# Side-chain changes in a nanobody designed against an NrdH-like glutaredoxin

The target is an NrdH-like glutaredoxin, and the binder is a nanobody, numbered sequentially along its chain.

Target sequence: MTTPITLWTKPNCVQCNAVKRRLVEGLTHQANLSPEQVKQDWQRLIELGRVQEFDLTEPEHADTLKYFKEVLGYSSAPVTEYKNSAVPDMNFPGYNPAEIDKMIERWKSDHEADAARS

Starting nanobody: EVQLVESGGGLVQPGGSLRLSCAASGFKFQYWYMSWVRQAPGKGLEWVSYIDEYGGTTNYADSVKGRFTISRDNSKNTLYLQMNSLRAEDTASYYCARHDQFDEDDVVWGQGTLVTVSS

This is the structural model for those sequences.
Amino acid sequence: MTTPITLWTKPNCVQCNAVKRRLVEGLTHQANLSPEQVKQDWQRLIELGRVQEFDLTEPEHADTLKYFKEVLGYSSAPVTEYKNSAVPDMNFPGYNPAEIDKMIERWKSDHEADAARS
Amino acid sequence: EVQLVESGGGLVQPGGSLRLSCAASGFKFQYWYMSWVRQAPGKGLEWVSYIDEYGGTTNYADSVKGRFTISRDNSKNTLYLQMNSLRAEDTASYYCARHDQFDEDDVVWGQGTLVTVSS
Repeated sequence: MTTPITLWTKPNCVQCNAVKRRLVEGLTHQANLSPEQVKQDWQRLIELGRVQEFDLTEPEHADTLKYFKEVLGYSSAPVTEYKNSAVPDMNFPGYNPAEIDKMIERWKSDHEADAARS
Repeated sequence: EVQLVESGGGLVQPGGSLRLSCAASGFKFQYWYMSWVRQAPGKGLEWVSYIDEYGGTTNYADSVKGRFTISRDNSKNTLYLQMNSLRAEDTASYYCARHDQFDEDDVVWGQGTLVTVSS
């Protein structure tokens, strides 16, 4: 069982593709992917339960948007989030390569350690 | 409550330099995308530059590229614009602006600071 990394997006999100590229390349150990390959591998990661994507501006996510804006003070898309009950939640707004890499390493540690134990 | 206060404008000769500052208060500055916008006398607003919340991504209008540098210091809640090789056409009121990517109509402006480039 995997806990996905969540990408909270908006329509016309310019930084979303940069975040997706870095997530795809880091989670799959690839480099220099074309835009089409990133799109295909992003869908595959969704199907594997490793990532998920929601439009934060949809009405059903209004409470989440309110939390990001009013409690955390975030104002830029995407918001990238990883929740694991065994560790503090991770999230950050916008394109932050260091935070993306840190989240990928934490995800791998949580799921690859579990696989080694099974 | 939310406030943006620009400073550093003045009279400068062509080829000179100025550094503008924008002091921010009333919000978590480190999580906000910021920009500089200018308005020449009798003209419309012209976007100058923007910077992401981390300082890692910057962009410039073609008219200022190579001469102006946007930067920020999140520990001081301050946005900067270093302006070098100033020209007469850079004469304008310079405003800093705070942008909400989830509500593009929600832009907060400073009061502006006047830059005059004249011999």

The target's site centres on a loop running from G73 to A77. Around it lie other loop residues (K10, L56, G94–N96), the strand residue P93, and helical residues including V14, Q15, A18, L65, K69 and P97.

All structures and binding outcomes here are computed, not measured. Each trial changes the baseline, meaning the best design so far.

## Trial 1: D100N and F102W

Calculations indicate that D100N with F102W disfavors complex formation. In the binder's CDR3, D100 forms a salt bridge with target K69, while F102 nestles among target K10, L56, L65, K69 and S75–A77. The variant has no reliable pose. Lost charge or added bulk could be responsible, and the baseline stands.

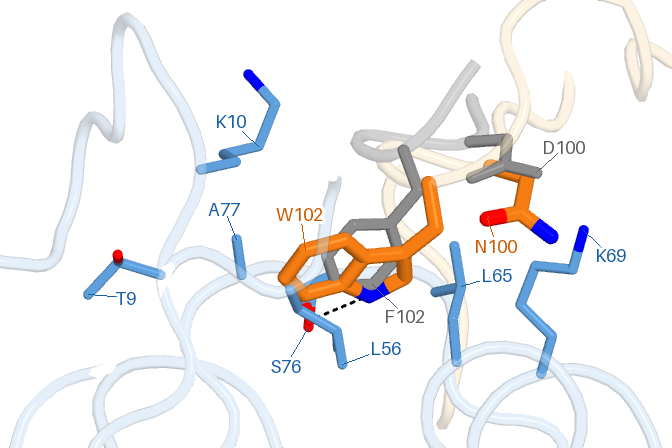
D100N and F102W near target K10, L65 and K69, with old side chains gray, new ones orange and target residues blue. Only one of the repeated predictions is pictured each time, with dashes for its possible hydrogen bonds; the text follows the consensus of the predictions, so the two can differ.

## Trial 2: Q101A and F102P

The Q101A/F102P variant is predicted to bind less strongly than the baseline. Binder Q101 hydrogen-bonds to the backbone of target S75 and A77. Alanine removes most of that side chain, while proline replaces the neighbouring aromatic ring and constrains CDR3. No dependable pose emerges, and both changes are dropped.

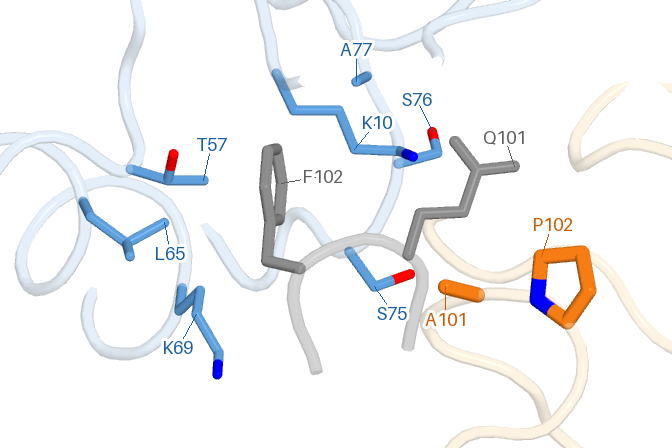
Q101A and F102P laid onto the earlier pose, near target K69 and S75–A77.

## Trial 3: G56Y

For the G56Y variant, predicted binding strength grows. The CDR2 glycine has no stable contact, whereas tyrosine rests against target N96 and P97. Aromatic rings pack well against proline, which may explain the gain. Binder Y54 also reaches target G94, and binder T57 gains a hydrogen bond to target Q15. G56Y enters the baseline.

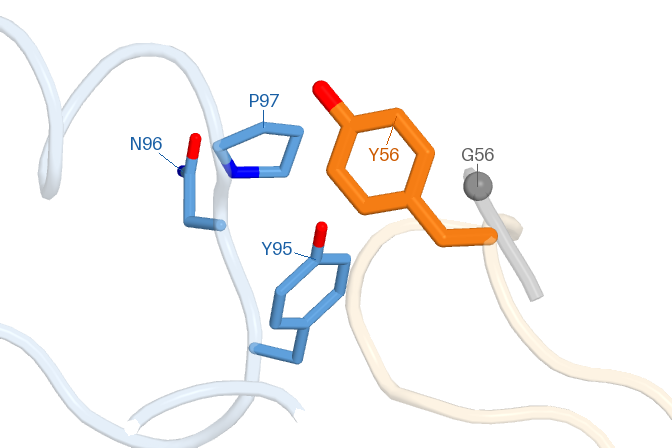
G56Y beside target Y95, N96 and P97.

## Trial 4: Y31N and E53N

Variant Y31N/E53N is classed as affinity-enhancing in the model. In CDR1, N31 preserves tyrosine's packing on target G73 and Y74 and adds a hydrogen bond to the G73 backbone. Its own backbone now bonds to target S76 instead of S75.

In CDR2, N53 trades glutamate's hydrogen bond to target S76 for packing there and a bond to the target P93 backbone, which binder Y54 relinquishes. Short amides plausibly suit these exposed backbone groups. Both changes are kept, and their contributions cannot be separated.

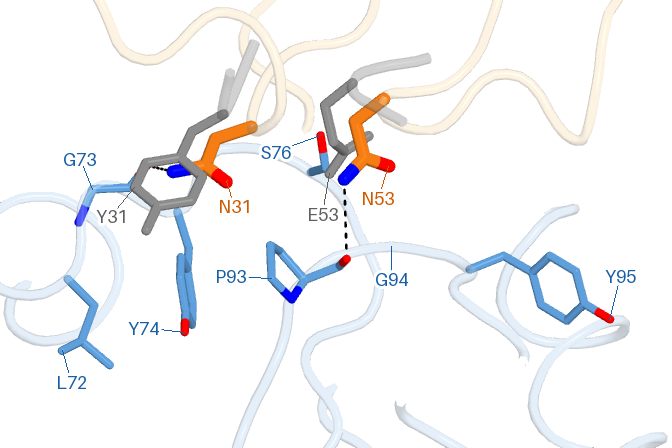
Y31N and E53N near target G73, Y74, S76 and P93.

## Trial 5: T57N

In the prediction, T57N appears to compromise binding. The new CDR2 asparagine retains threonine's hydrogen bond to target Q15 and also packs there, so local contacts do not explain the decline. The cost may lie elsewhere, as binder N31 and N53 lose bonds to the backbone of target S76 and P93, respectively. T57 stays.

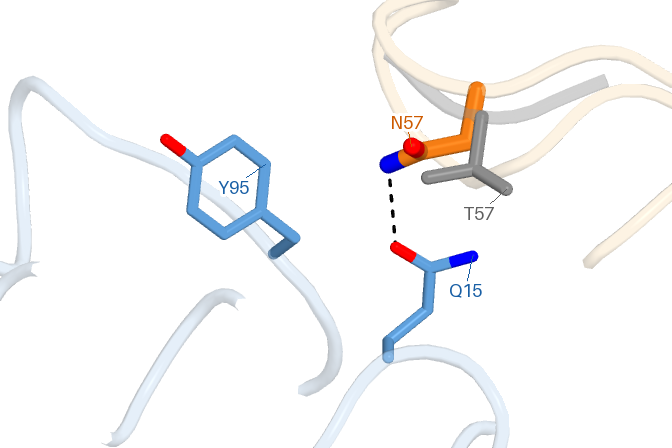
T57N beside target Q15 and Y95.

## Trial 6: H99I

The H99I change is neutral for predicted binding. Histidine and isoleucine both merely graze target S75, so the chemistry of this CDR3 position seems to matter little to the interface. The baseline keeps H99.

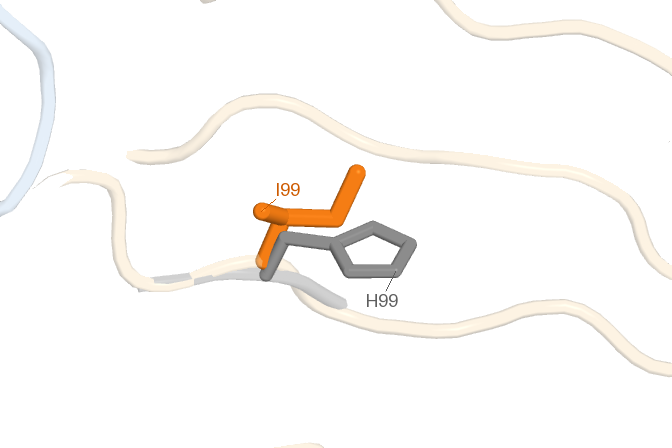
H99I, with no target residue close enough to be drawn.

## Trial 7: D52L

Calculations indicate that D52L strongly disfavors complex formation. The CDR2 aspartate only brushes target Q15 and Y95, whereas leucine packs against target V14 and Q15. However, binder Y33 and N53 stop packing on target S76, and binder N31 loses its backbone pairing with it. Leucine may displace its neighbours from the central loop. D52 is retained.

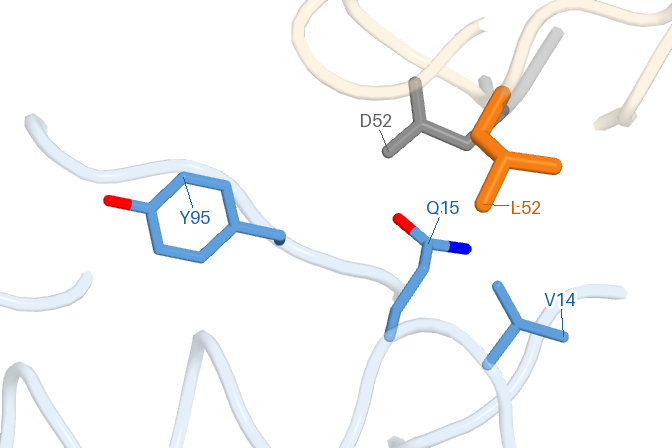
D52L near target V14, Q15 and Y95.

## Trial 8: D100H and F102M

The D100H/F102M variant is expected to bind much less strongly than the baseline. Histidine lacks the negative charge that pairs with target K69, and flexible methionine replaces the flat ring beside target L56 and L65. Without a trustworthy pose, neither change can be singled out, and both are discarded.

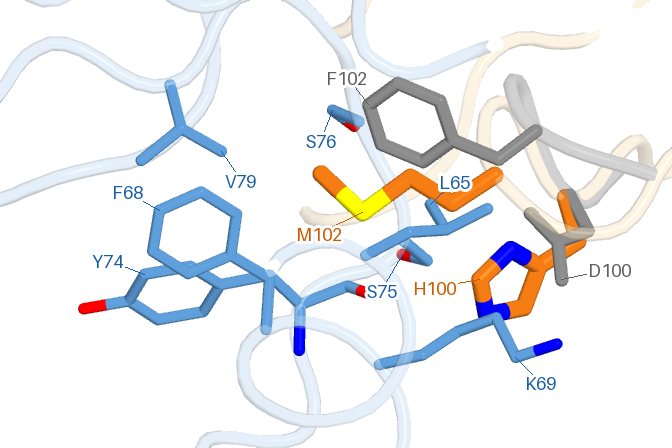
D100H and F102M near target L65, F68, K69 and S75.

## Trial 9: T57Y and D100Y

For the T57Y/D100Y variant, computed binding strength shrinks. Binder Y57 exchanges the hydrogen bond to target Q15 for packing on target V14, A18 and Y95. Binder Y100 lies against target K69 and S75 but cannot form a salt bridge. Together, the rings apparently fail to repay the lost polar interactions, so the baseline holds.

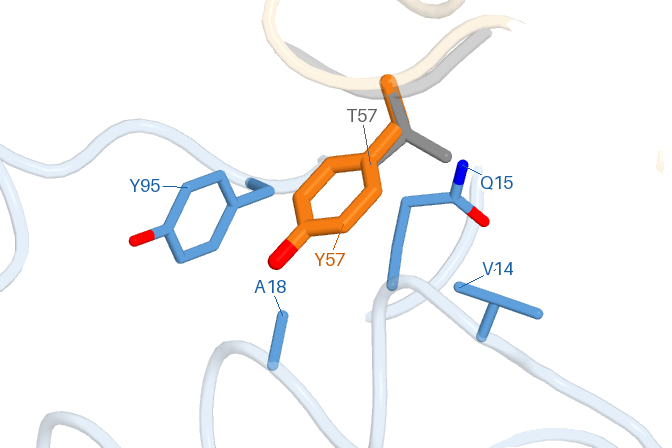
T57Y beside target V14, Q15, A18 and Y95.

## Trial 10: N31V and D100S

Variant N31V/D100S is classed as sharply affinity-lowering in the model. Valine cannot reproduce the binder's side-chain hydrogen bond to target G73, and serine offers target K69 no countercharge. Either loss could matter, but no pose is reliable enough to inspect. Neither change is adopted.

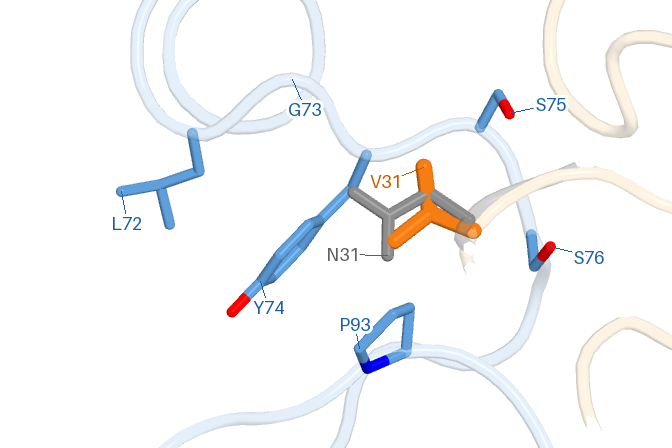
N31V near target G73–S76 and P93.

## Trial 11: N31S

Computationally, N31S appears to weaken binding. Serine maintains backbone hydrogen bonds to target S76 and adds one to S75, but loses both the bond to target G73 and the packing there. Polarity alone seems insufficient, perhaps because serine is too short. N31 remains.

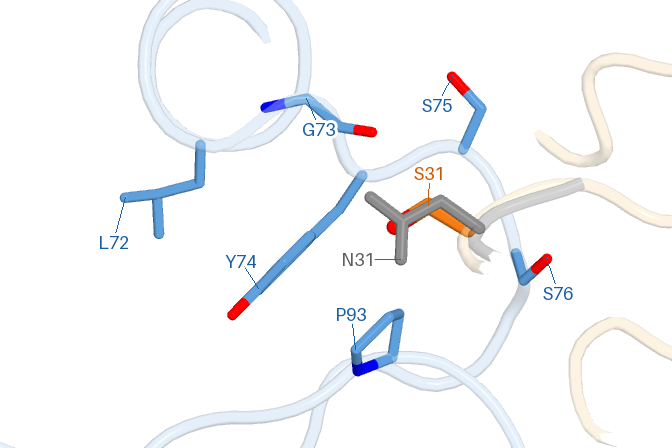
N31S near target G73–S76.

## Trial 12: N53A

The N53A change hurts predicted binding. Asparagine packs on target S76 and bonds to the P93 backbone, whereas alanine scarcely reaches S76 and has no polar side-chain group. This suggests that the amide's bridging role matters, and N53 stays.

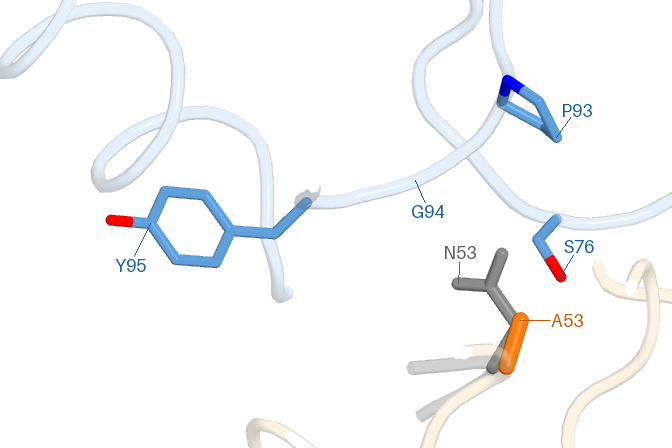
N53A near target S76 and P93.

## Trial 13: T57Y

Calculations indicate that T57Y alone favors complex formation. Tyrosine gives up threonine's hydrogen bond but spreads across target V14, Q15, A18 and Y95. Covering this largely nonpolar patch seems worth more than the bond. T57Y joins the baseline, and the comparison points to D100Y as the liability in trial 9.

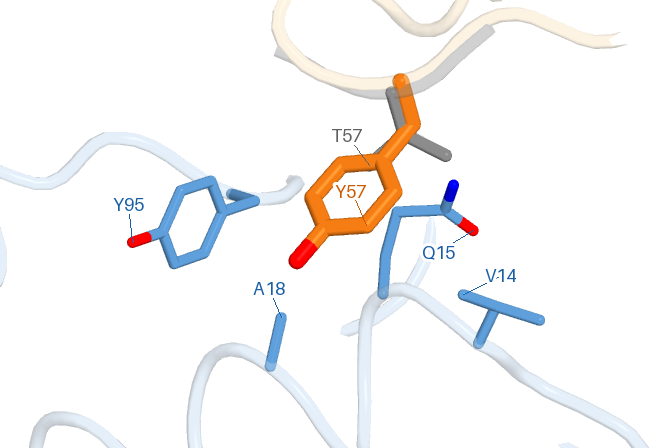
T57Y against target V14, Q15, A18 and Y95.

## Trial 14: W32Y

The W32Y variant is predicted to bind about as strongly as the baseline. Both CDR1 rings pack on target S75, suggesting that the smaller aromatic suffices. With no clear gain, W32 is kept.

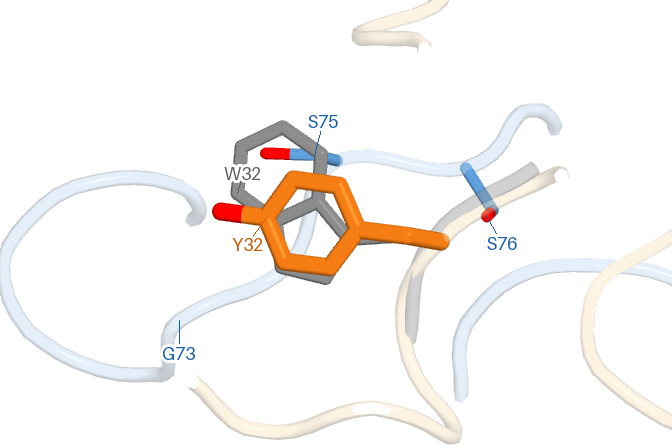
W32Y near target G73, S75 and S76.

## Trial 15: Y33N and Y56L

For the Y33N/Y56L variant, modelled binding strength shrinks greatly. In CDR1, Y33 packs on target Q15 and S76 and hydrogen-bonds to Q15 and the A77 backbone; the shorter asparagine only bonds to S76. Binder L56 still touches target Y95 but loses P97. Reduced reach at either position could explain the drop, and both tyrosines stay.

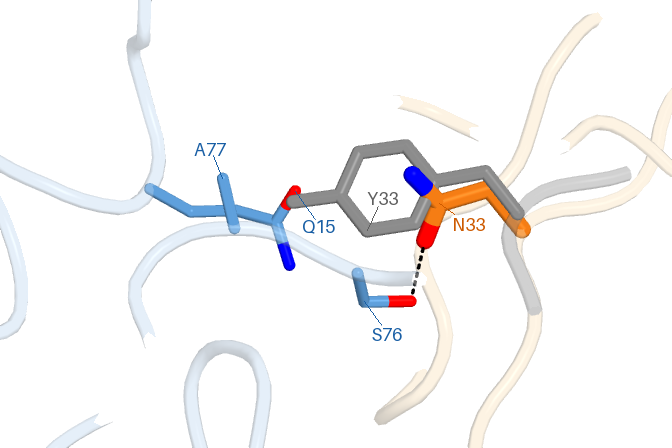
Y33N near target Q15, S76 and A77.

## Trial 16: Y54A

Variant Y54A is classed as affinity-lowering by computation. The CDR2 tyrosine packs on target N96, while alanine only skims target Y95. Binder N31 also loses its backbone pairing with target S76. The ring may therefore both cover surface and steady the pose, and Y54 is retained.

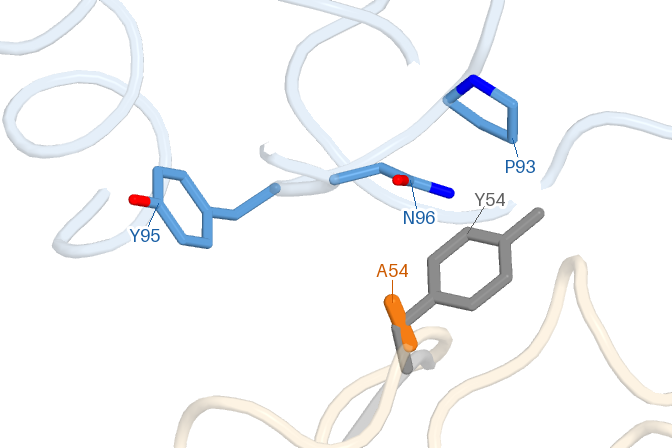
Y54A near target P93, Y95 and N96.

## The resulting design

The best design is that of trial 13, carrying Y31N, E53N, G56Y and T57Y. It is predicted to bind far better than the starting nanobody, with moderate confidence in the modelled interface.

Final nanobody: EVQLVESGGGLVQPGGSLRLSCAASGFKFQNWYMSWVRQAPGKGLEWVSYIDNYGYYTNYADSVKGRFTISRDNSKNTLYLQMNSLRAEDTASYYCARHDQFDEDDVVWGQGTLVTVSS

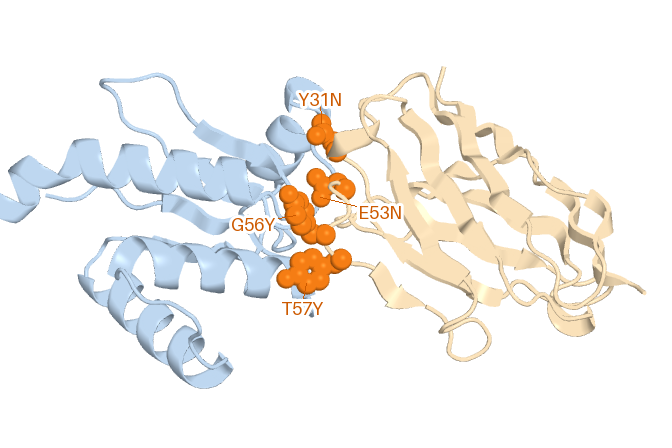
The final complex, with the target pale blue, the binder pale orange and side chains that differ from the start as orange spheres.

## What this target wants from a binder

Along the target's central loop and P93, the predictions favor asparagines at binder positions 31 and 53, which hydrogen-bond to exposed backbone. On the flank, they favor tyrosines: binder Y54 on target N96, Y56 on Y95 and P97, and Y57 across V14, Q15, A18 and Y95.

They also support keeping binder D100 opposite target K69, Q101 along target S75–A77, F102 against target K10, L56 and L65, and Y33 between target Q15 and A77. These positions were changed only in pairs, so their individual importance is less certain. Binder position 32 accepts tryptophan or tyrosine, and position 99 histidine or isoleucine.

The predictions argue against removing the binder's negative charge at 100, shortening N31, N53 or Y54, and placing leucine at 52 or asparagine at 57. New contacts seem most useful when they leave the binder's hold on the target's central loop intact.